The target was ribosomal protein eL8/eL30/eS12/Gadd45 domain-containing protein.

Target sequence: MLSEEIQSAVKGKNAVIGYKESVKFIKLSSPKLIVVANNIQQEKREEIEQNAKLSKSGFEIFEGTSRELGTFCGVPYPVSVLVVKG

Starting antibody Fv, heavy (H:) and light (L:) chains, each numbered sequentially: VH: EVQLVQSGAEVKKPGSSVKVSCKASGGTFSDYGISWVRQAPGQGLEWMGGISRILGIANYAQKFQGRVTITADESTSTAYMELSSLRSEDTAVYYCARDLDYGSSIPDGLGSWGQGTLVTVSS VL: NFMLTQPHSVSESPGKTVTISCTRSSGSFGGGFVYWYQQRPGSAPTTVIYRGNKRPSGVPDRFSGSIDSSSNSASLTISGLKTEDEADYYCQSRDFFKGIAVFGGGTKLTVL

In silico complex, binder last:
């Protein structure tokens, strides 16, 4: 299940959580999967999606806000972007 | 433009299995998910399952769990759907369709559709 | 699982506007994950709306989509109806956590 794969990556410290750190990782590496909250600014989503295509990374829109994605990841703050390293 | 070409029509007996192929041509097969959707005569569209190429994950509708297997062969740009324990109500046109958008492991929406494969299960 | 409910049929005259509804039984159309397919008799479906309101290349701008959060429904609107628009129309959404797609029952559009 996709949700289990995301949560397993977070638990195993194989995820980058947060917009700034995720964008940095995307620019420097080829992530397995990039996940964005459904309330991310459209321009930011489109840039990340294009980078996913260029790096042949998976791209997914979480069906929830950044607050809900943060809760899903088990952190006390909103998360607009996360990366599963691979 | 990617084109999806499916294998030809089949006539099957109850209790047997069918394996339908879906070959991509004229475009990119890898990086996109493939779904299988069927349509019984006079009925609507019914999603059976799909496979993510990037994550290597197959997901199935609960109704078909345990009877359907969806696979893909990267080297031939071909996806397959196998349905076992066939019965008369499995008579339908079976479509493959490629995801409209890149990279999703969950069917977001379907873009390119195959021509359909009629499978007839006659007793 | 949730269901997507569409009217069985709708009809309208050429040049007029028709709206086809798609109501989700549980959960929401969060993120705009609604897709619309047109199927003419004897043909494979084609995509006319994706992500709630976007048109693929080649789809006329008289096709539009919308989502109403208060009624938990999506709509396909076809203005300036043409006889070639006569077809079956299906809505589709997804369940992120189960990783599945769900189709509506379909709506037969007759252009009188």
């Amino acid at each position: 299940m996709l949700s289990e794969e995301i949560q397993s990556a977070v638990k195993g410290k194989n995820a980058v959580i947060g917009y700034k750190e995720s964008v940095k990782f995307i620019k420097l590496s080829s992530p397995k999967l990039i996940v964005v909250a459904n309330n991310i600014q459209q321009e930011k989503r489109e840039e990340i999606e294009q980078n996913a295509k260029l790096s042949k990374s998976g791209f997914e829109i979480f069906e929830g806000t950044s607050r809900e994605l943060g809760t899903f990841c088990g952190v006390p703050y909103p998360v607009s972007v996360l990366v599963v390293k691979g | 433009e990617v084109q999806l070409v499916q294998s030809g029509a089949e006539v099957k007996k109850p209790g047997s299995s069918v394996k339908v192929s879906c070959k991509a041509s004229g475009g990119t097969f890898s990086d996109y998910g493939i779904s299988w959707v069927r349509q019984a005569p006079g009925q609507g569209l019914e999603w059976m399952g799909g496979i993510s190429r990037i994550l290597g994950i197959a997901n199935y509708a609960q109704k078909f769990q345990g009877r359907v297997t969806i696979t893909a062969d990267e080297s031939t740009s071909t996806a397959y759907m196998e349905l076992s324990s066939l019965r008369s109500e499995d008579t339908a046109v079976y479509y493959c369709a490629r995801d409209l958008d890149y990279g999703s492991s969950i069917p977001d929406g379907l873009g390119s559709w195959g021509q359909g494969t009629l499978v007839t299960v006659s007793s | 699982n949730f269901m997507l409910t569409q009217p069985h049929s709708v009809s309208e005259s050429p040049g007029k506007t028709v709206t086809i509804s798609c109501t989700r039984s549980s959960g929401s159309f969060g993120g705009g994950f609604v897709y619309w397919y047109q199927q003419r008799p004897g043909s494979a479906p084609t995509t006319v709306i994706y992500r709630g309101n976007k048109r693929p290349s080649g789809v006329p701008d008289r096709f539009s989509g919308s989502i109403d959060s208060s009624s938990n429904s999506a709509s396909l609107t076809i203005s300036g109806l043409k006889t070639e628009d006569e077809a079956d129309y299906y809505c589709q959404s997804r369940d992120f956590f189960k990783g599945i797609a769900v189709f509506g029952g379909g709506t037969k559009l007759t252009v009188l």

Every structure and binding outcome here was predicted by computer, and none was measured in an assay.

In silico, H:I54L with L:G99S raised affinity for the target. In CDR-H2, H:L54 lay against target K56, whereas the isoleucine had rested on S57 and G58 (unprefixed residues are the target's). In CDR-L3, the serine hydrogen-bonded to the L2 backbone, where glycine had made no lasting contact. H:I57 also reached E5, and the L:F97 backbone bonded to S3. Either substitution could have been responsible, and this variant became the reference.

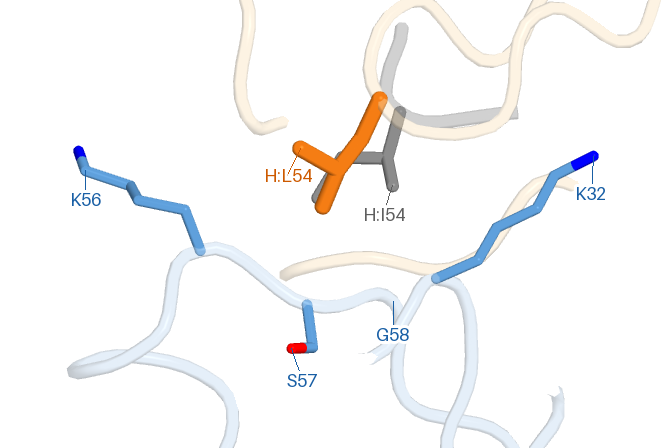
H:I54L beside target K56, S57 and G58, with the old side chain gray, the new one orange and target residues blue. Dashes in these pictures mark polar contacts in a single prediction; the description keeps to bonds found in a majority of the models.

The combination of H:L54Q, H:I57N and L:F97H was worth a look because it severely impaired predicted binding. Hydrophobic side chains that had covered K56, E5, and the F62 and F72 rings, respectively, all became polar. No reliable pose emerged, so the loss of nonpolar packing was only a plausible cause.

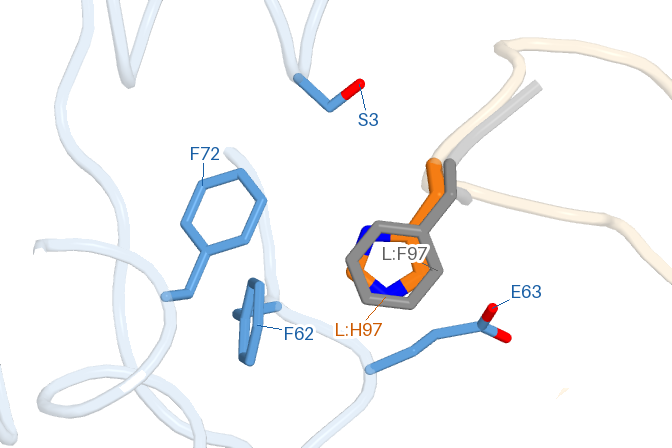
L:F97H laid onto the reference pose, near target S3, F62 and F72.

Binding was computed for L:F33I, L:R94P, L:K98E and L:S99L, which together hurt it badly. L:R94 had formed salt bridges with E60 and E63 and bonded to the backbone of I61, the residue under L:F33. Proline could supply none of those bonds, and L:K98E added negative charge to a loop facing acidic residues. Both may explain why the antibody could not be placed with confidence.

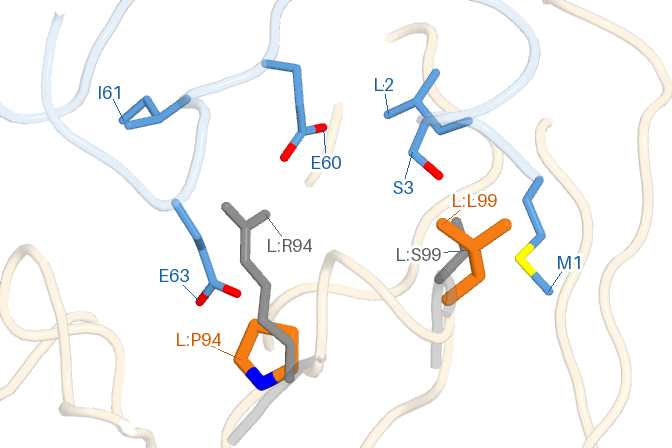
L:S99L and L:R94P overlaid on the reference pose, with target L2, E60, I61 and E63.

Next came H:G103T, L:G30K, L:F96A and L:S99M, and the predicted call was greatly reduced binding. Both glycines had only grazed the target, but L:F96 had sat among L2, E60, F62 and E63. Cutting that ring back to a methyl group was the obvious suspect, although the complex was too uncertain to confirm it.

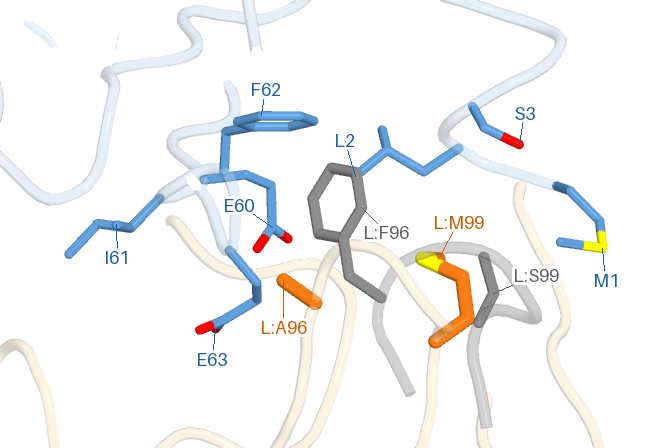
L:F96A and L:S99M with target L2, E60, F62 and E63.

The takeaway for H:S104M, L:D95L and L:F97I was that modelled binding deteriorated sharply. Methionine lacked the hydroxyl that H:S104 had offered E60, and isoleucine probably matched F62 and F72 less well than an aromatic ring. L:D95 had hardly met E63. With no dependable pose, these effects could not be separated.

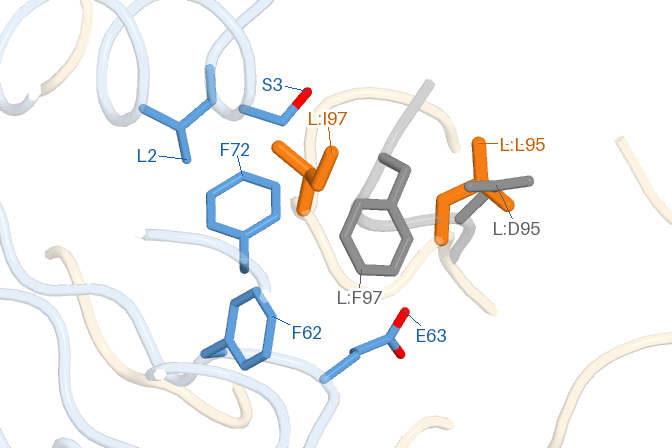
L:F97I and L:D95L placed on the reference pose, near target F62, E63 and F72.

In silico, H:I57L, H:S104K and L:G30R raised affinity. Where the CDR-L1 glycine had merely skirted N38 and E63, arginine lay along E63 and formed a salt bridge with E68, a likely source of the gain. H:L57 kept the contact with E5. H:K104 gave up the serine's hydrogen bond to E60, and the L:F96 backbone lost its bond to E63. All three substitutions entered the reference.

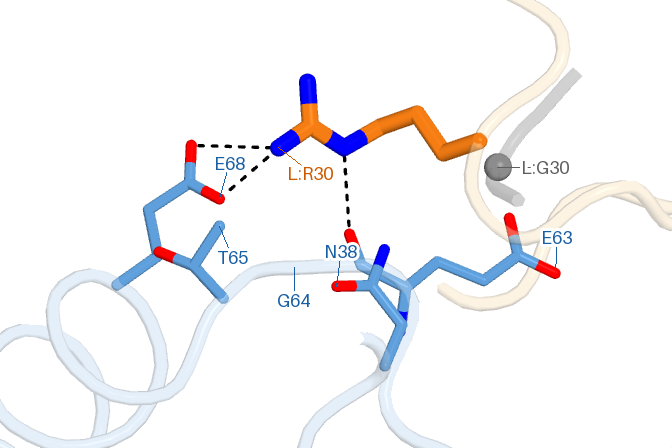
L:G30R with target N38, E63 and E68.

H:Y102Q, L:R94I and L:F96I deserved attention because together they greatly impaired predicted binding. In CDR-H3, H:Y102 had covered A52, K53 and S57 while bonding to the A52 and S57 backbones. This variant removed that ring, the charge that paired L:R94 with E60 and E63, and the L:F96 ring. No convincing complex remained, perhaps because both chains lost anchors at once.

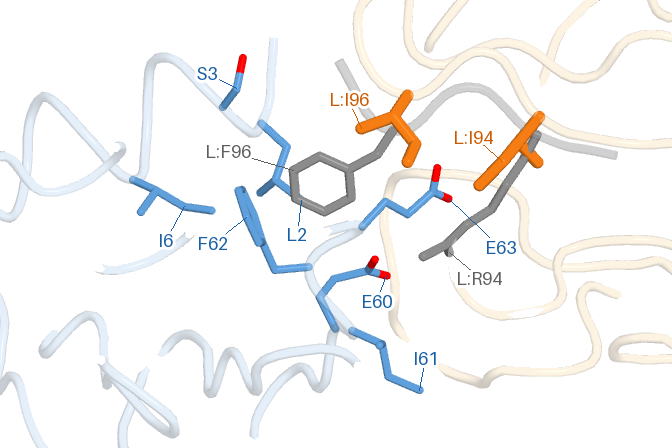
L:F96I and L:R94I superimposed on the reference pose, with target L2, E60, F62 and E63.

Binding was modelled for H:L54F, H:L55R and L:F96I, which hurt it severely. H:L55 had nestled against K32 and L33, so arginine there would have brought positive charge close to a lysine. The ring at L:96 was also missing again, and the residue facing K56 was bulkier. The pose was too doubtful to distinguish these explanations.

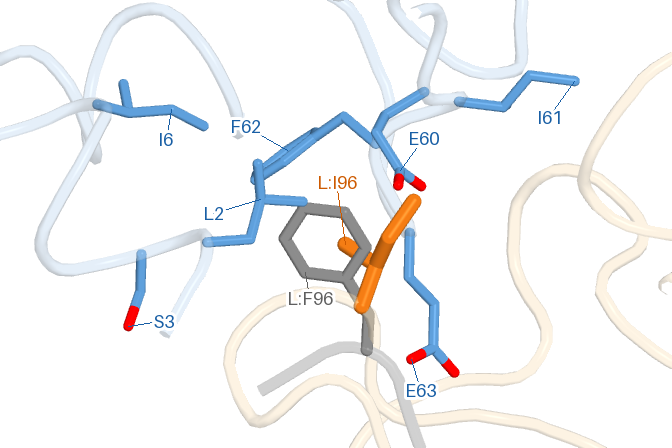
L:F96I among target L2, F62 and E63.

For H:Y102V, H:G103Q and H:S105N, the predicted call was reduced binding. Valine kept none of the tyrosine's contacts, and H:N105 still touched L2 but lost the serine's hydrogen bonds to E60. H:D101 also came close to the like-charged E49. Glutamine may have compensated in part, since it retained the backbone pairing with F59, leaned on K53 and F59, and bonded to the S57 backbone.

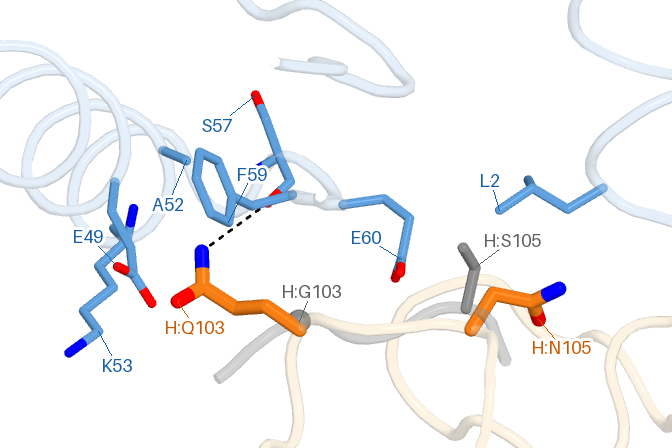
H:G103Q and H:S105N with target L2, K53, S57, F59 and E60.

The upshot of H:L54Y, H:L55Y and L:R51E was a steep fall in computed binding. The leucines had fitted against K56, K32 and L33, where a pair of tyrosines may have been too bulky. L:R51 had only brushed I61, but without a trustworthy pose its charge reversal could not be dismissed.

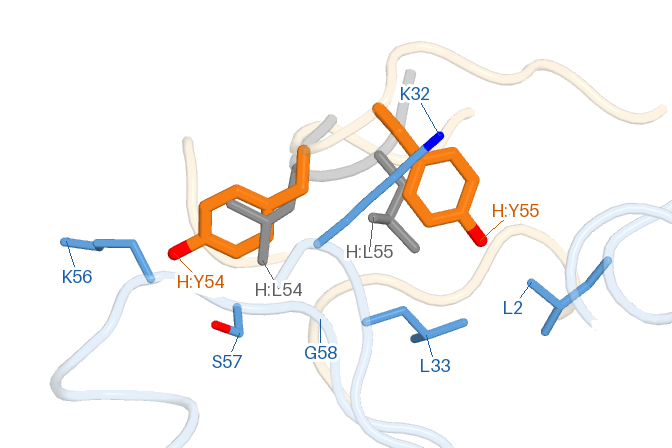
H:L54Y and H:L55Y laid onto the reference pose, beside target K32, L33 and K56.

In silico, H:D31Y, H:K104Y, L:R30N and L:S99L lowered affinity drastically. Two of these removed charges that had formed salt bridges, H:D31 with K56 and L:R30 with E68, while the other positions had made only glancing contact. Weaker electrostatic attraction was a reasonable guess, though no clear binding mode emerged.

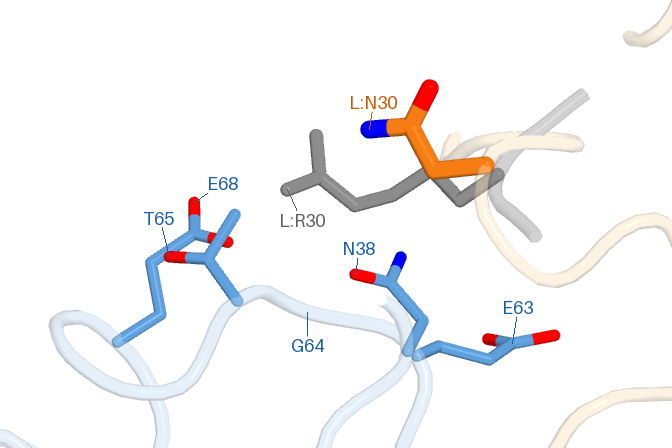
L:R30N near target E63 and E68.

H:K104Y, H:S105L, H:I106N and L:S99A merited a look because they strongly impaired predicted binding. H:S105 had bonded to E60 through both backbone and side chain, and had joined H:I106 against L2. Leucine removed the hydroxyl, and asparagine put a polar group at a hydrophobic contact. That mismatch was an inference from the reference, since the variant had no credible pose.

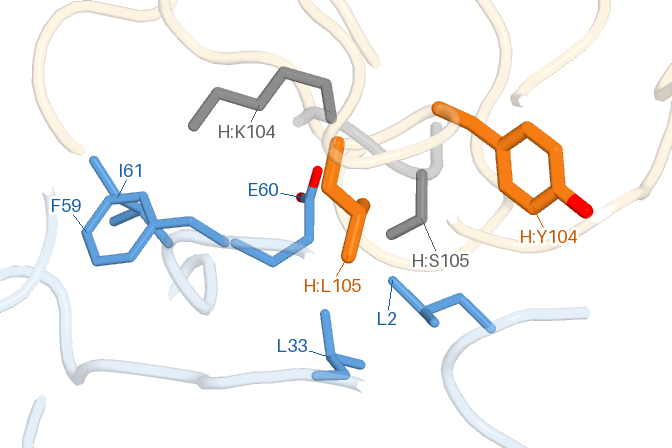
H:S105L and H:K104Y overlaid on the reference pose, with target L2, F59 and E60.

Binding was computed for H:L55I, H:D108T, H:L110F and L:K98L, which helped it. H:I55 met K32 and L33 as leucine had, H:108 and H:110 still made no lasting contact, and L:98 remained at the fringe near M1. H:Y102 gained contact with F59, while H:S105 lost its side-chain bond to E60. These shifts did not readily explain the gain, but the variant became the reference.

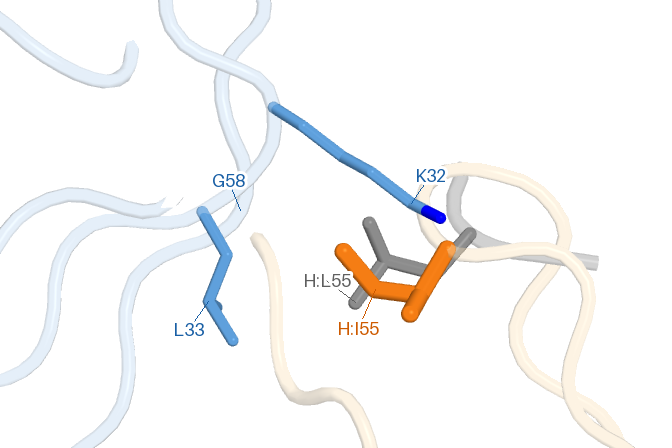
H:L55I beside target K32, L33 and G58.

For H:D31Q, H:R53Q, H:A58T and L:P56L, the predicted call was enhanced binding. In CDR-H1, glutamine gave up the aspartate's salt bridge and scarcely reached K56. The other positions had no persistent target contact before or after, so the contacts left the improvement unexplained. All four substitutions were carried into the reference.

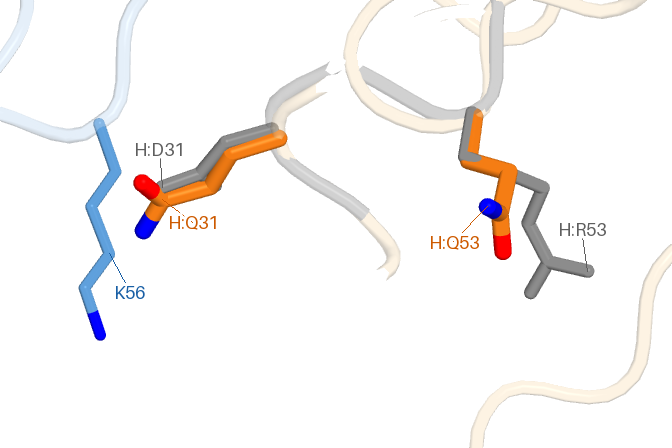
H:D31Q and H:R53Q with target K56.

The takeaway for H:L54G, H:L57F, L:R30K and L:F33Y was that modelled binding deteriorated greatly. Glycine abandoned K56 and S57, and H:I55 slid from K32 and L33 to G58, although H:F57 added contact with K32. L:K30 stayed against E63 but missed the E68 salt bridge, suggesting that charge alone could not replace arginine. L:Y33 loosened from I61 and E63, and H:Y102 lost its bond to A52, so the losses spanned both chains.

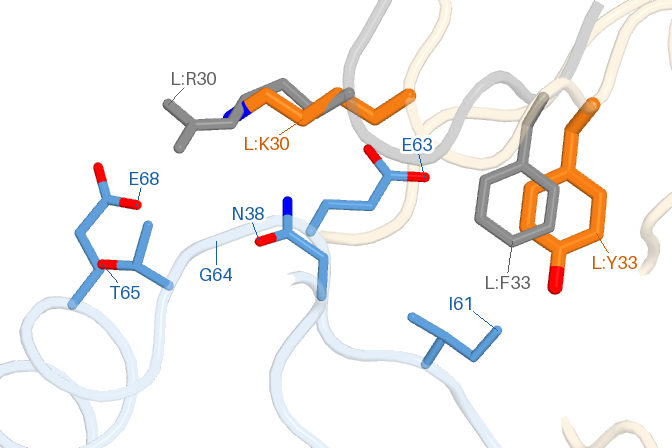
L:R30K and L:F33Y near target I61, E63 and E68.

In silico, H:Q31D, H:D99G and H:D101E left affinity about the same, and the reference was kept. The K56 salt bridge returned, while H:99 and H:101 remained without stable contacts. Elsewhere there were trades, with H:S105 regaining its side-chain bond to E60 and H:I106 leaving L2. The salt bridge at H:31 again appeared dispensable.

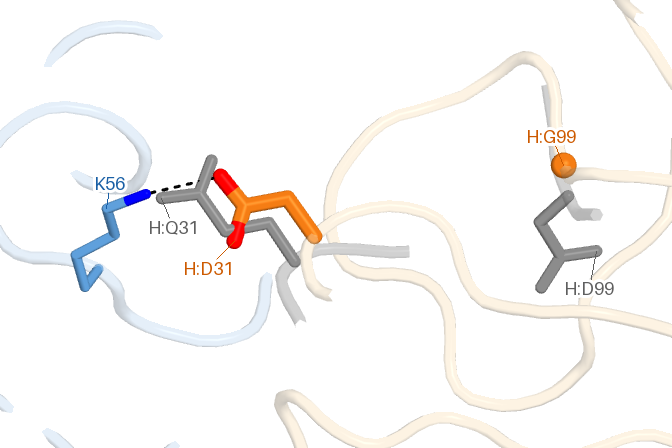
H:Q31D and H:D99G with target K56.

H:Y102W, L:R30G and L:S99G were worth examining because together they severely impaired predicted binding. Tryptophan still covered A52 and K53 but made neither of the tyrosine's hydrogen bonds to the target backbone. The returns to glycine removed the E68 salt bridge and the bond to the L2 backbone. Any of these polar losses could have contributed.

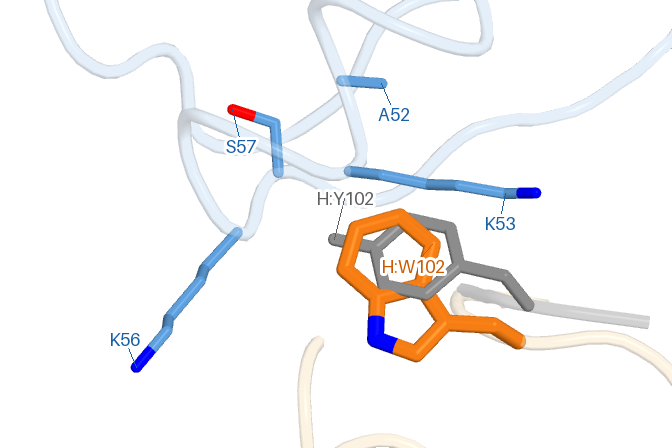
H:Y102W beside target A52, K53 and S57.

The best design overall was the reference formed by adding H:D31Q, H:R53Q, H:A58T and L:P56L. It also carried H:I54L, H:L55I, H:I57L, H:S104K, H:D108T, H:L110F, L:G30R, L:K98L and L:G99S. Its interface was modelled with confidence, and it was predicted to bind far better than the starting antibody.

Final sequence: VH: EVQLVQSGAEVKKPGSSVKVSCKASGGTFSQYGISWVRQAPGQGLEWMGGISQLIGLTNYAQKFQGRVTITADESTSTAYMELSSLRSEDTAVYYCARDLDYGKSIPTGFGSWGQGTLVTVSS VL: NFMLTQPHSVSESPGKTVTISCTRSSGSFRGGFVYWYQQRPGSAPTTVIYRGNKRLSGVPDRFSGSIDSSSNSASLTISGLKTEDEADYYCQSRDFFLSIAVFGGGTKLTVL

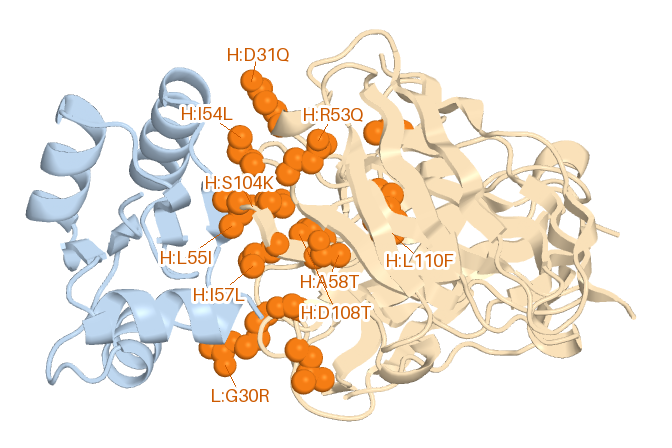
The final complex, with the target pale blue, the antibody pale orange and side chains that differ from the start as orange spheres.

Because substitutions always came in groups, the preferences at single positions remained inferences. The predictions favored a binder that gripped the target strand from G58 to I61 and the residues flanking it. In CDR-H3, that meant tyrosine at H:102 for the A52 and S57 backbones, main-chain pairing of H:103 with F59, serine at H:105 beside E60, and isoleucine at H:106 against L2. On the light chain, they favored arginines at L:94 and L:30 for E60, E63 and E68, phenylalanines at L:33, L:96 and L:97 for the surface formed by I61, L2, F62 and F72, and serine at L:99 for the L2 backbone. Leucine or isoleucine suited H:54, H:55 and H:57. The changes to avoid, on these predictions, were aromatic or polar residues at those CDR-H2 positions, replacement of either light-chain arginine, and loss of the H:102 tyrosine or the CDR-L3 phenylalanines.